A binder to this site on the Halobacterial output domain-containing protein had to reconcile different kinds of chemistry: covering a nonpolar patch, pairing with exposed backbone groups, and accommodating charges of both signs around the rim. All structures and binding effects described here were computed rather than measured, and they may be mistaken.

Target sequence: MDQFCSIPANPEITESLSPIEFDGETDSFQATYDNTRDSTSLAIVSVVATALDRAPRSLTPLQSVIETDALDKLATESATGFGTCDNISFEYEGFTITVTSEDVIEANPIEGA

Starting minibinder, 75 residues: SKEEIIEKAIAIYINAGLSEKETEKAIERFIRREFASEESEEEFKRLMKIAEEYIKEISKEFRKRYEEAMKKALQ

Modelled complex:
Amino acid sequence: MDQFCSIPANPEITESLSPIEFDGETDSFQATYDNTRDSTSLAIVSVVATALDRAPRSLTPLQSVIETDALDKLATESATGFGTCDNISFEYEGFTITVTSEDVIEANPIEGA
Amino acid sequence: SKEEIIEKAIAIYINAGLSEKETEKAIERFIRREFASEESEEEFKRLMKIAEEYIKEISKEFRKRYEEAMKKALQ
């Protein structure tokens, strides 16, 4: 039952999200996904719910924090190398969320939050 | 349980900004992906009925919490 860096027994709600791992060097939760199979917004909610070990229905709606359609579109454009910003960053549920052009989601706890 | 998994999926979809209609399409695809090989058509219909009830309940919850937050912001 023990796992080294993965959060165990977490059902895969998304189609492409990797196991969520904690990286002690960056002090962040990390996962990869395929933005052609899962929207960026969906992946982020999944990562945060898992990192907090909270029911997703208990979280602040992501759409109250950021325009999710715009986020999804920007992340897709970034991944294709279309000349957009390489990283997308915002705060959600006590994390700084970073989405990279390589389809990586990082959730860094905000200290003192 | 299958019901708990479906509830979590719906909550994630709605939290991520999907409309009720978009959520229904997403959960149908999810149920077919995760459960279809093990379920009869009758069980699929039962799971979709359960999913529809969760969509209504969870959408109402999110709307209520948004309204409560707006009231607090106005105080």
């Amino acid at each position: 039952m023990d796992q080294f860096c993965s959060i165990p027994a977490n059902p895969e709600i998304t189609e492409s999200l990797s196991p969520i791992e904690f990286d002690g060097e960056t002090d962040s939760f990390q996962a990869t996904y395929d933005n052609t199979r899962d929207s960026t917004s969906l992946a982020i909610v999944s990562v945060v719910a898992t990192a907090l070990d909270r029911a997703p229905r208990s979280l602040t709606p992501l759409q109250s924090v950021i325009e999710t359609d715009a986020l999804d579109k920007l992340a897709t454009e970034s991944a294709t190398g279309f000349g957009t910003c390489d990283n997308i960053s915002f705060e959600y549920e006590g994390f700084t969320i970073t989405v990279t052009s390589e389809d990586v989601i990082e959730a860094n706890p905000i200290e003192g939050a | 349980s299958k019901e708990e998994i479906i509830e979590k999926a719906i909550a994630i979809y709605i939290n991520a900004g999907l409309s009720e209609k978009e959520t229904e399409k997403a959960i149908e695809r999810f149920i077919r992906r995760e459960f279809a090989s093990e379920e009869s058509e009758e069980e699929f219909k039962r799971l979709m009925k359960i999913a529809e009830e969760y969509i209504k309940e969870i959408s109402k919850e999110f709307r209520k919490r948004y309204e409560e937050a707006m009231k607090k912001a106005l105080q």

The binder's first helix lay across target Ile13, Leu42, Val45 and Pro56, with binder Asn15 hydrogen bonding to the target backbone. Its second helix faced target Glu15, while its first and third helices brought glutamates to target Arg57. Each design below made replacements in the best binder so far, called the parent.

## Design 1

E7D/I12M/A16Y/R65L changed binder Glu7, which paired with target Arg57; Ile12, which covered the nonpolar patch; Ala16, which met target Ser41 and Leu42; and Arg65, which bonded to the target backbone. Predicted binding was far worse than the parent's. No reliable complex emerged, so crowding by the large tyrosine was only one possible cause.

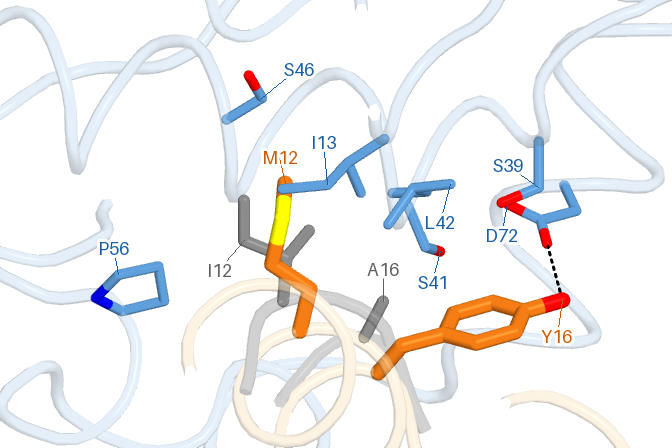
I12M/A16Y near target Ile13, Ser41, Leu42 and Pro56, with old side chains gray, new ones orange and target residues blue. Here and below, any dashes link polar atoms that lie close in one sampled model; a bond that most other predictions lack is treated as absent in the text.

## Design 2

I14L/E34I replaced binder Ile14 and Glu34, which grazed target Gln63 and Glu12, respectively. The pair was about neutral for predicted binding, and the parent stayed. The backbones of binder Leu14 and Asn15 bonded to target Gln63, and binder Ile34 met target Pro11, but these additions brought no evident benefit.

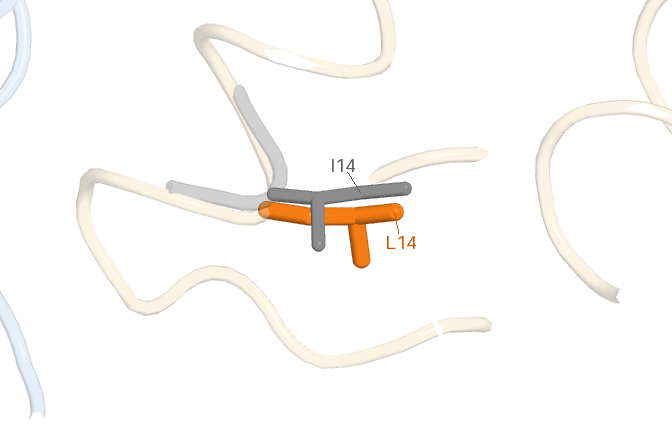
I14L, with no target residue near enough to be drawn.

## Design 3

Before I5V/A11V/A16P/E57D, binder Ile5 brushed target Ile13, Ala11 rested against target Pro56 and Arg57, Ala16 met target Ser41 and Leu42, and Glu57 paired with target Arg57. On this prediction, the replacements would make binding much weaker. The binder could not be placed with confidence. Proline lacks an amide hydrogen and may have distorted the first helix, although its effect was not isolated.

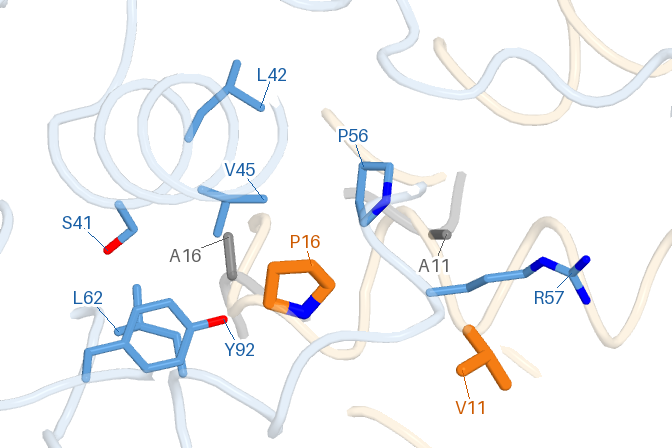
A16P/A11V with target Ser41, Leu42, Pro56 and Arg57.

## Design 4

E7K/A16Q reversed a binder charge paired with target Arg57 and lengthened the side chain facing target Ser41 and Leu42. In this binder, the pair sharply reduced modelled binding, leaving the pose uncertain. Lysine may have repelled the arginine, or glutamine's polar amide may have suited the patch poorly.

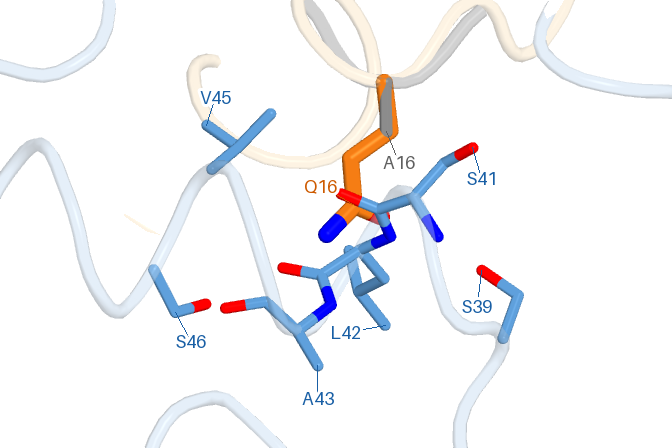
A16Q laid onto the parent's pose, beside target Ser41, Leu42 and Val45.

## Design 5

E7K/R29V/R33E/F62H altered binder Glu7, the partner of target Arg57; Arg29 and Arg33, both paired with target Glu15; and Phe62, which lay against target Arg57 and Pro61. The computed effect was strongly unfavorable, with no dependable pose. Losing salt bridges while bringing like charges together was a plausible cause.

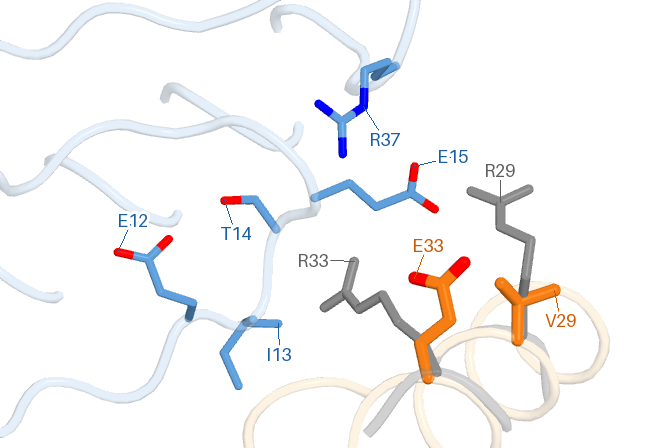
R33E/R29V laid onto the parent's pose, near target Glu12, Glu15 and Arg37.

## Design 6

A11F/I12D/A16T/F62Y changed binder Ala11, Ile12 and Ala16 along the nonpolar patch, and Phe62 beside target Arg57 and Pro61. Against the parent, predicted binding was far worse, and no convincing complex formed. Burying aspartate is costly and phenylalanine needs much more room than alanine, so either could have contributed.

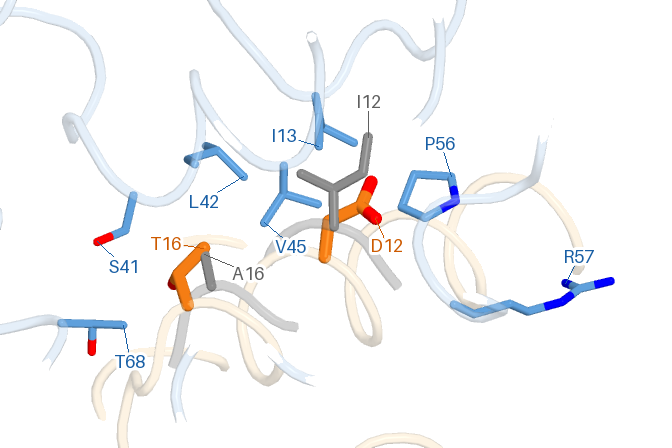
I12D/A16T with target Ile13, Leu42, Val45 and Pro56.

## Design 7

I12A/A16I exchanged the side chains of binder Ile12, which touched target Ile13, Leu42, Val45 and Pro56, and binder Ala16, which touched target Ser41 and Leu42. The exchange was favorable for predicted binding, and this design became the parent.

Binder Ala12 kept contact with target Ile13 and Pro56. Binder Ile16 reached target Val45 as well as Ser41 and Leu42, preserving the backbone hydrogen bond to target Thr68. Moving nonpolar bulk one helical turn probably improved the fit, though neither replacement was tested alone. Binder Asn15 also traded its bond to target Tyr92 for a backbone bond to target Gln63.

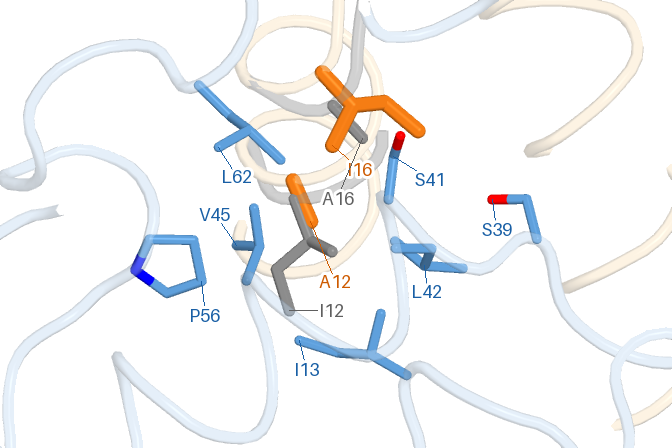
A16I/I12A with target Ile13, Ser41, Leu42, Val45 and Pro56.

## Design 8

E7D/A9K/Y13F/E57K replaced binder Glu7 and Glu57, both paired with target Arg57; Ala9, at the edge of target Ile13; and Tyr13, against target Leu42. The prediction was for weaker binding. Binder Asp7 and Phe13 preserved the old contacts, and Lys9 gained contacts with target Glu12 and Ile13. However, binder Lys57 had no steady partner and Phe30 left target Ile13, losses that may have outweighed the gains.

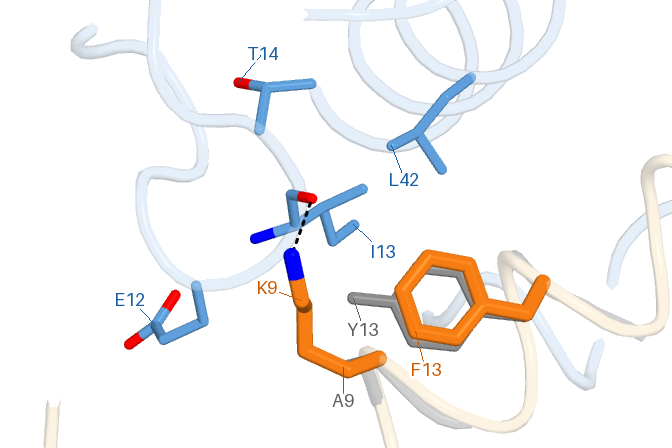
A9K/Y13F with target Glu12, Ile13 and Leu42.

## Design 9

A12L/F30L changed binder Ala12, which touched target Ile13 and Pro56, and Phe30, which also touched target Ile13. The pair left modelled binding essentially unaltered and was not kept. Binder Leu12 added target Leu42 and Val45, while Leu30 maintained the old contact. With binder Ile16 already covering that surface, extra bulk perhaps had little to offer.

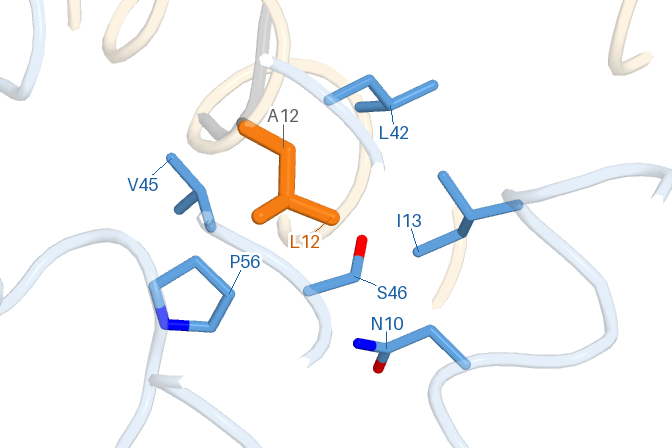
A12L among target Ile13, Leu42, Val45 and Pro56.

## Design 10

Before A11P/I14M/F30H/R33Y, binder Ala11 touched target Pro56 and Arg57, the Ile14 backbone bonded to target Gln63, Phe30 met target Ile13, and Arg33 paired with target Glu15. The expected effect on binding was unfavorable. Binder Met14 kept its bond and His30 bonded to the target Glu12 backbone, but Pro11 lost target Pro56. Salt bridges from binder positions 7, 33 and 57 disappeared, which, with possible helix strain from proline, could explain the decline.

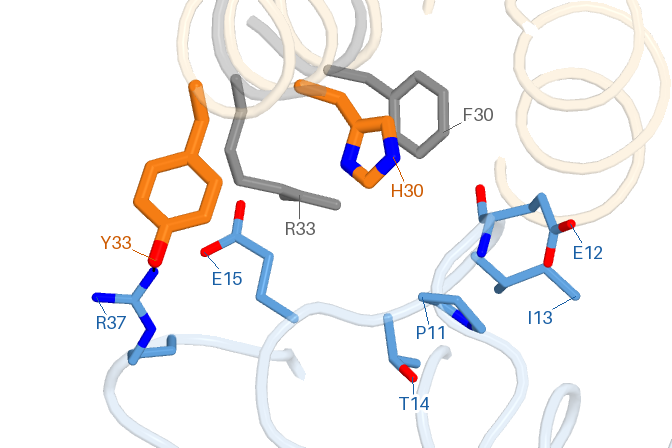
R33Y/F30H near target Glu12, Ile13, Glu15 and Arg37.

## Design 11

E34Q/S40D/F62N/R65K changed binder Glu34, which skimmed target Glu12; Ser40, which had no steady contact; Phe62, against target Arg57 and Pro61; and Arg65, bonded to the backbone of target Arg57 and Leu59. Predicted binding was better than the parent's, and all four replacements were carried forward.

Binder Asn62 still touched target Pro61. Binder Lys65 kept the backbone bonds and also lay against that proline, while Gln34 and Asp40 made no lasting contact. Lysine's hydrocarbon stem and charged tip plausibly suited a proline flanked by carbonyls, but the gain belonged to the whole set.

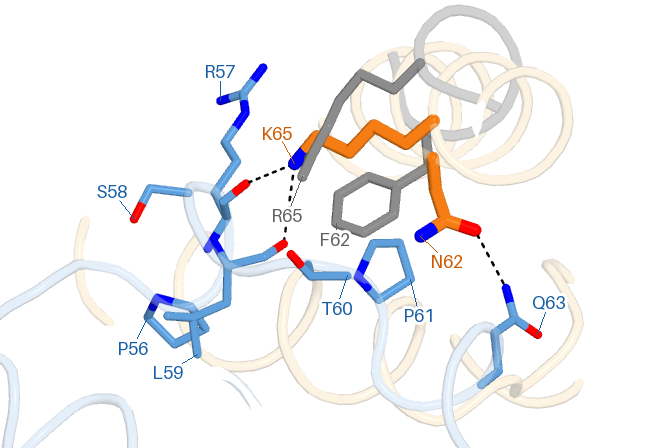
R65K/F62N with target Arg57, Leu59 and Pro61.

## Design 12

K8D/T23A replaced binder Lys8, which paired with target Glu12 and touched target Pro56, and Thr23, which had no steady contact. The pair was unfavorable for computed binding. Binder Asp8 still touched the proline, but the salt bridge vanished, as did that between binder Glu7 and target Arg57. Poorer charge matching was the likely reason.

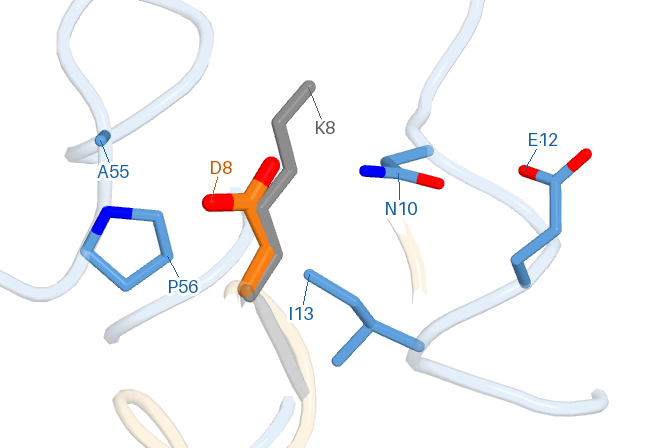
K8D near target Glu12, Ile13 and Pro56.

## Design 13

E7Y/K8L/A9Y/K65M changed binder Glu7 and Lys8, paired respectively with target Arg57 and Glu12; Ala9, which brushed target Ile13; and Lys65, bonded to the target backbone. On this prediction, binding would be much weaker. No trustworthy pose was obtained, possibly because the uncharged side chains could not reproduce the polar interactions that oriented the binder.

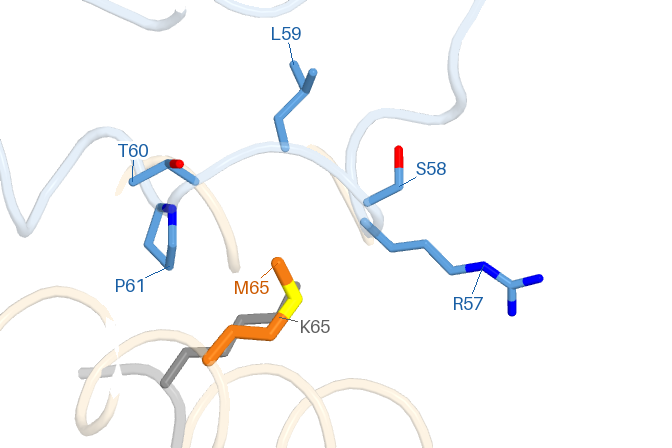
K65M beside target Arg57, Leu59 and Pro61.

## Design 14

I5K/S37G replaced binder Ile5, which touched target Glu12, and Ser37, a loop residue without steady contact. Modelled binding hardly changed, and the parent was retained. Binder Lys5 touched the same glutamate without forming a salt bridge, suggesting that a nearby opposite charge was not enough.

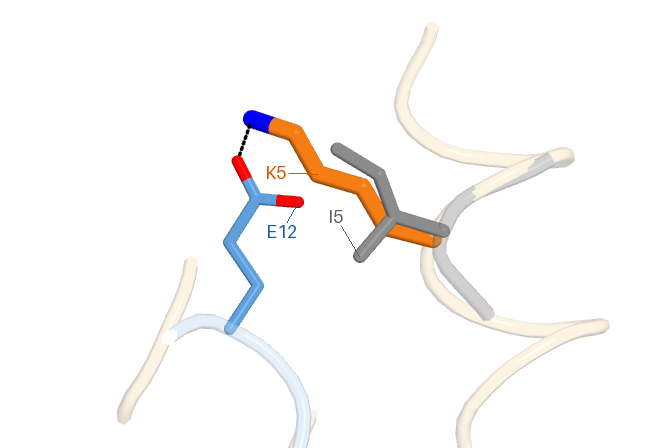
I5K beside target Glu12.

## Design 15

Before A12Q/I14V/N62K/K65L, binder Ala12 and Ile14 lightly touched the nonpolar patch and target Gln63, respectively. Binder Asn62 and Lys65 met target Pro61, the lysine also bonding to the target backbone. The predicted effect was strongly unfavorable.

Binder Gln12 entered the patch and bonded to target Ser46, and binder Lys62 took over the backbone bonds that Leu65 could not make. Binder Asn15 lost its side-chain bonds to the backbone of target Thr60 and Leu62, bonding to target Pro56 instead. That rearrangement, or burial of the glutamine, may have been costly.

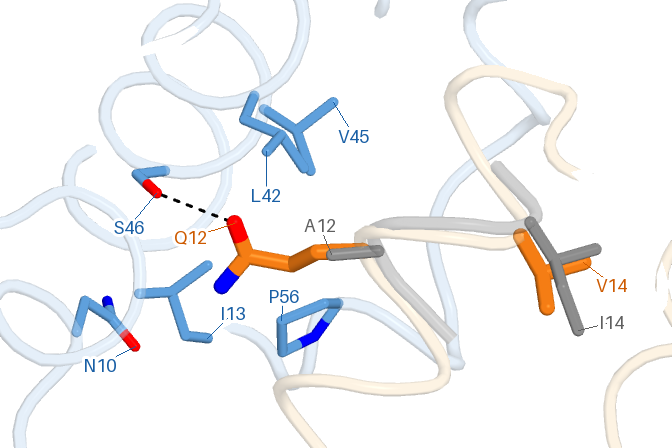
A12Q/I14V with target Ile13, Val45, Ser46 and Pro56.

## Design 16

K25R/E52R/E53P/Y54L changed binder Lys25, Glu52 and Glu53, none in steady contact with the target, and Tyr54, which grazed target Arg57. Predicted binding was better than the parent's, and the set was kept. None of the new side chains touched the target steadily, so the contacts did not explain the gain.

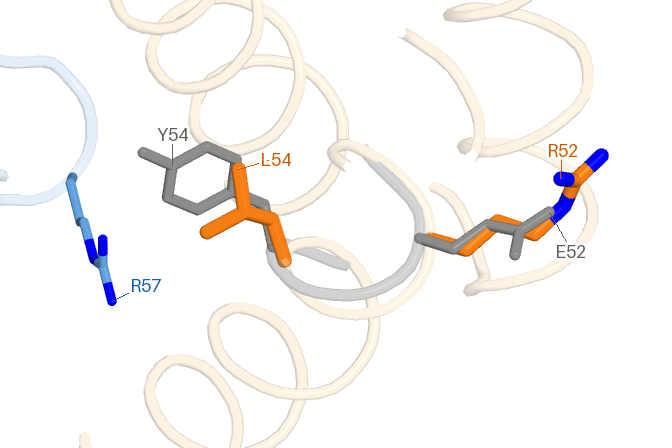
Y54L/E52R with target Arg57.

## What the predictions favored

Design 16 was the best overall, with far better predicted binding than the start and a confidently modelled interface. It combined I12A/A16I, E34Q/S40D/F62N/R65K and K25R/E52R/E53P/Y54L.

Final sequence: SKEEIIEKAIAAYINIGLSEKETERAIERFIRRQFASEEDEEEFKRLMKIARPLIKEISKENRKKYEEAMKKALQ

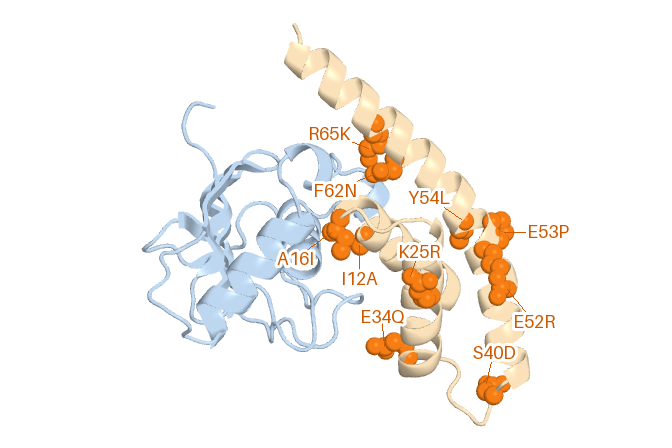
The final complex, with the target pale blue, the binder pale orange and side chains differing from the start as orange spheres.

The predictions favored a closely fitting nonpolar face on the binder's first helix: Ala11 beside target Pro56, alanine or leucine at position 12, an aromatic ring at 13 against target Leu42, and Ile16 over target Leu42 and Val45. Binder Asn15 and Lys65 supplied hydrogen bonds to the target backbone, with Asn62 beside target Pro61 and a nonpolar residue at binder position 30 against target Ile13.

Around the rim, they favored complementary charges: acids at binder positions 7, 57 and 61 for target Arg57, Lys8 for target Glu12, and Arg33 for target Glu15. They argued against removing or reversing these charges, putting proline in the first helix, or placing polar side chains at binder positions 12 and 16, although each caution rested on replacements made in combination.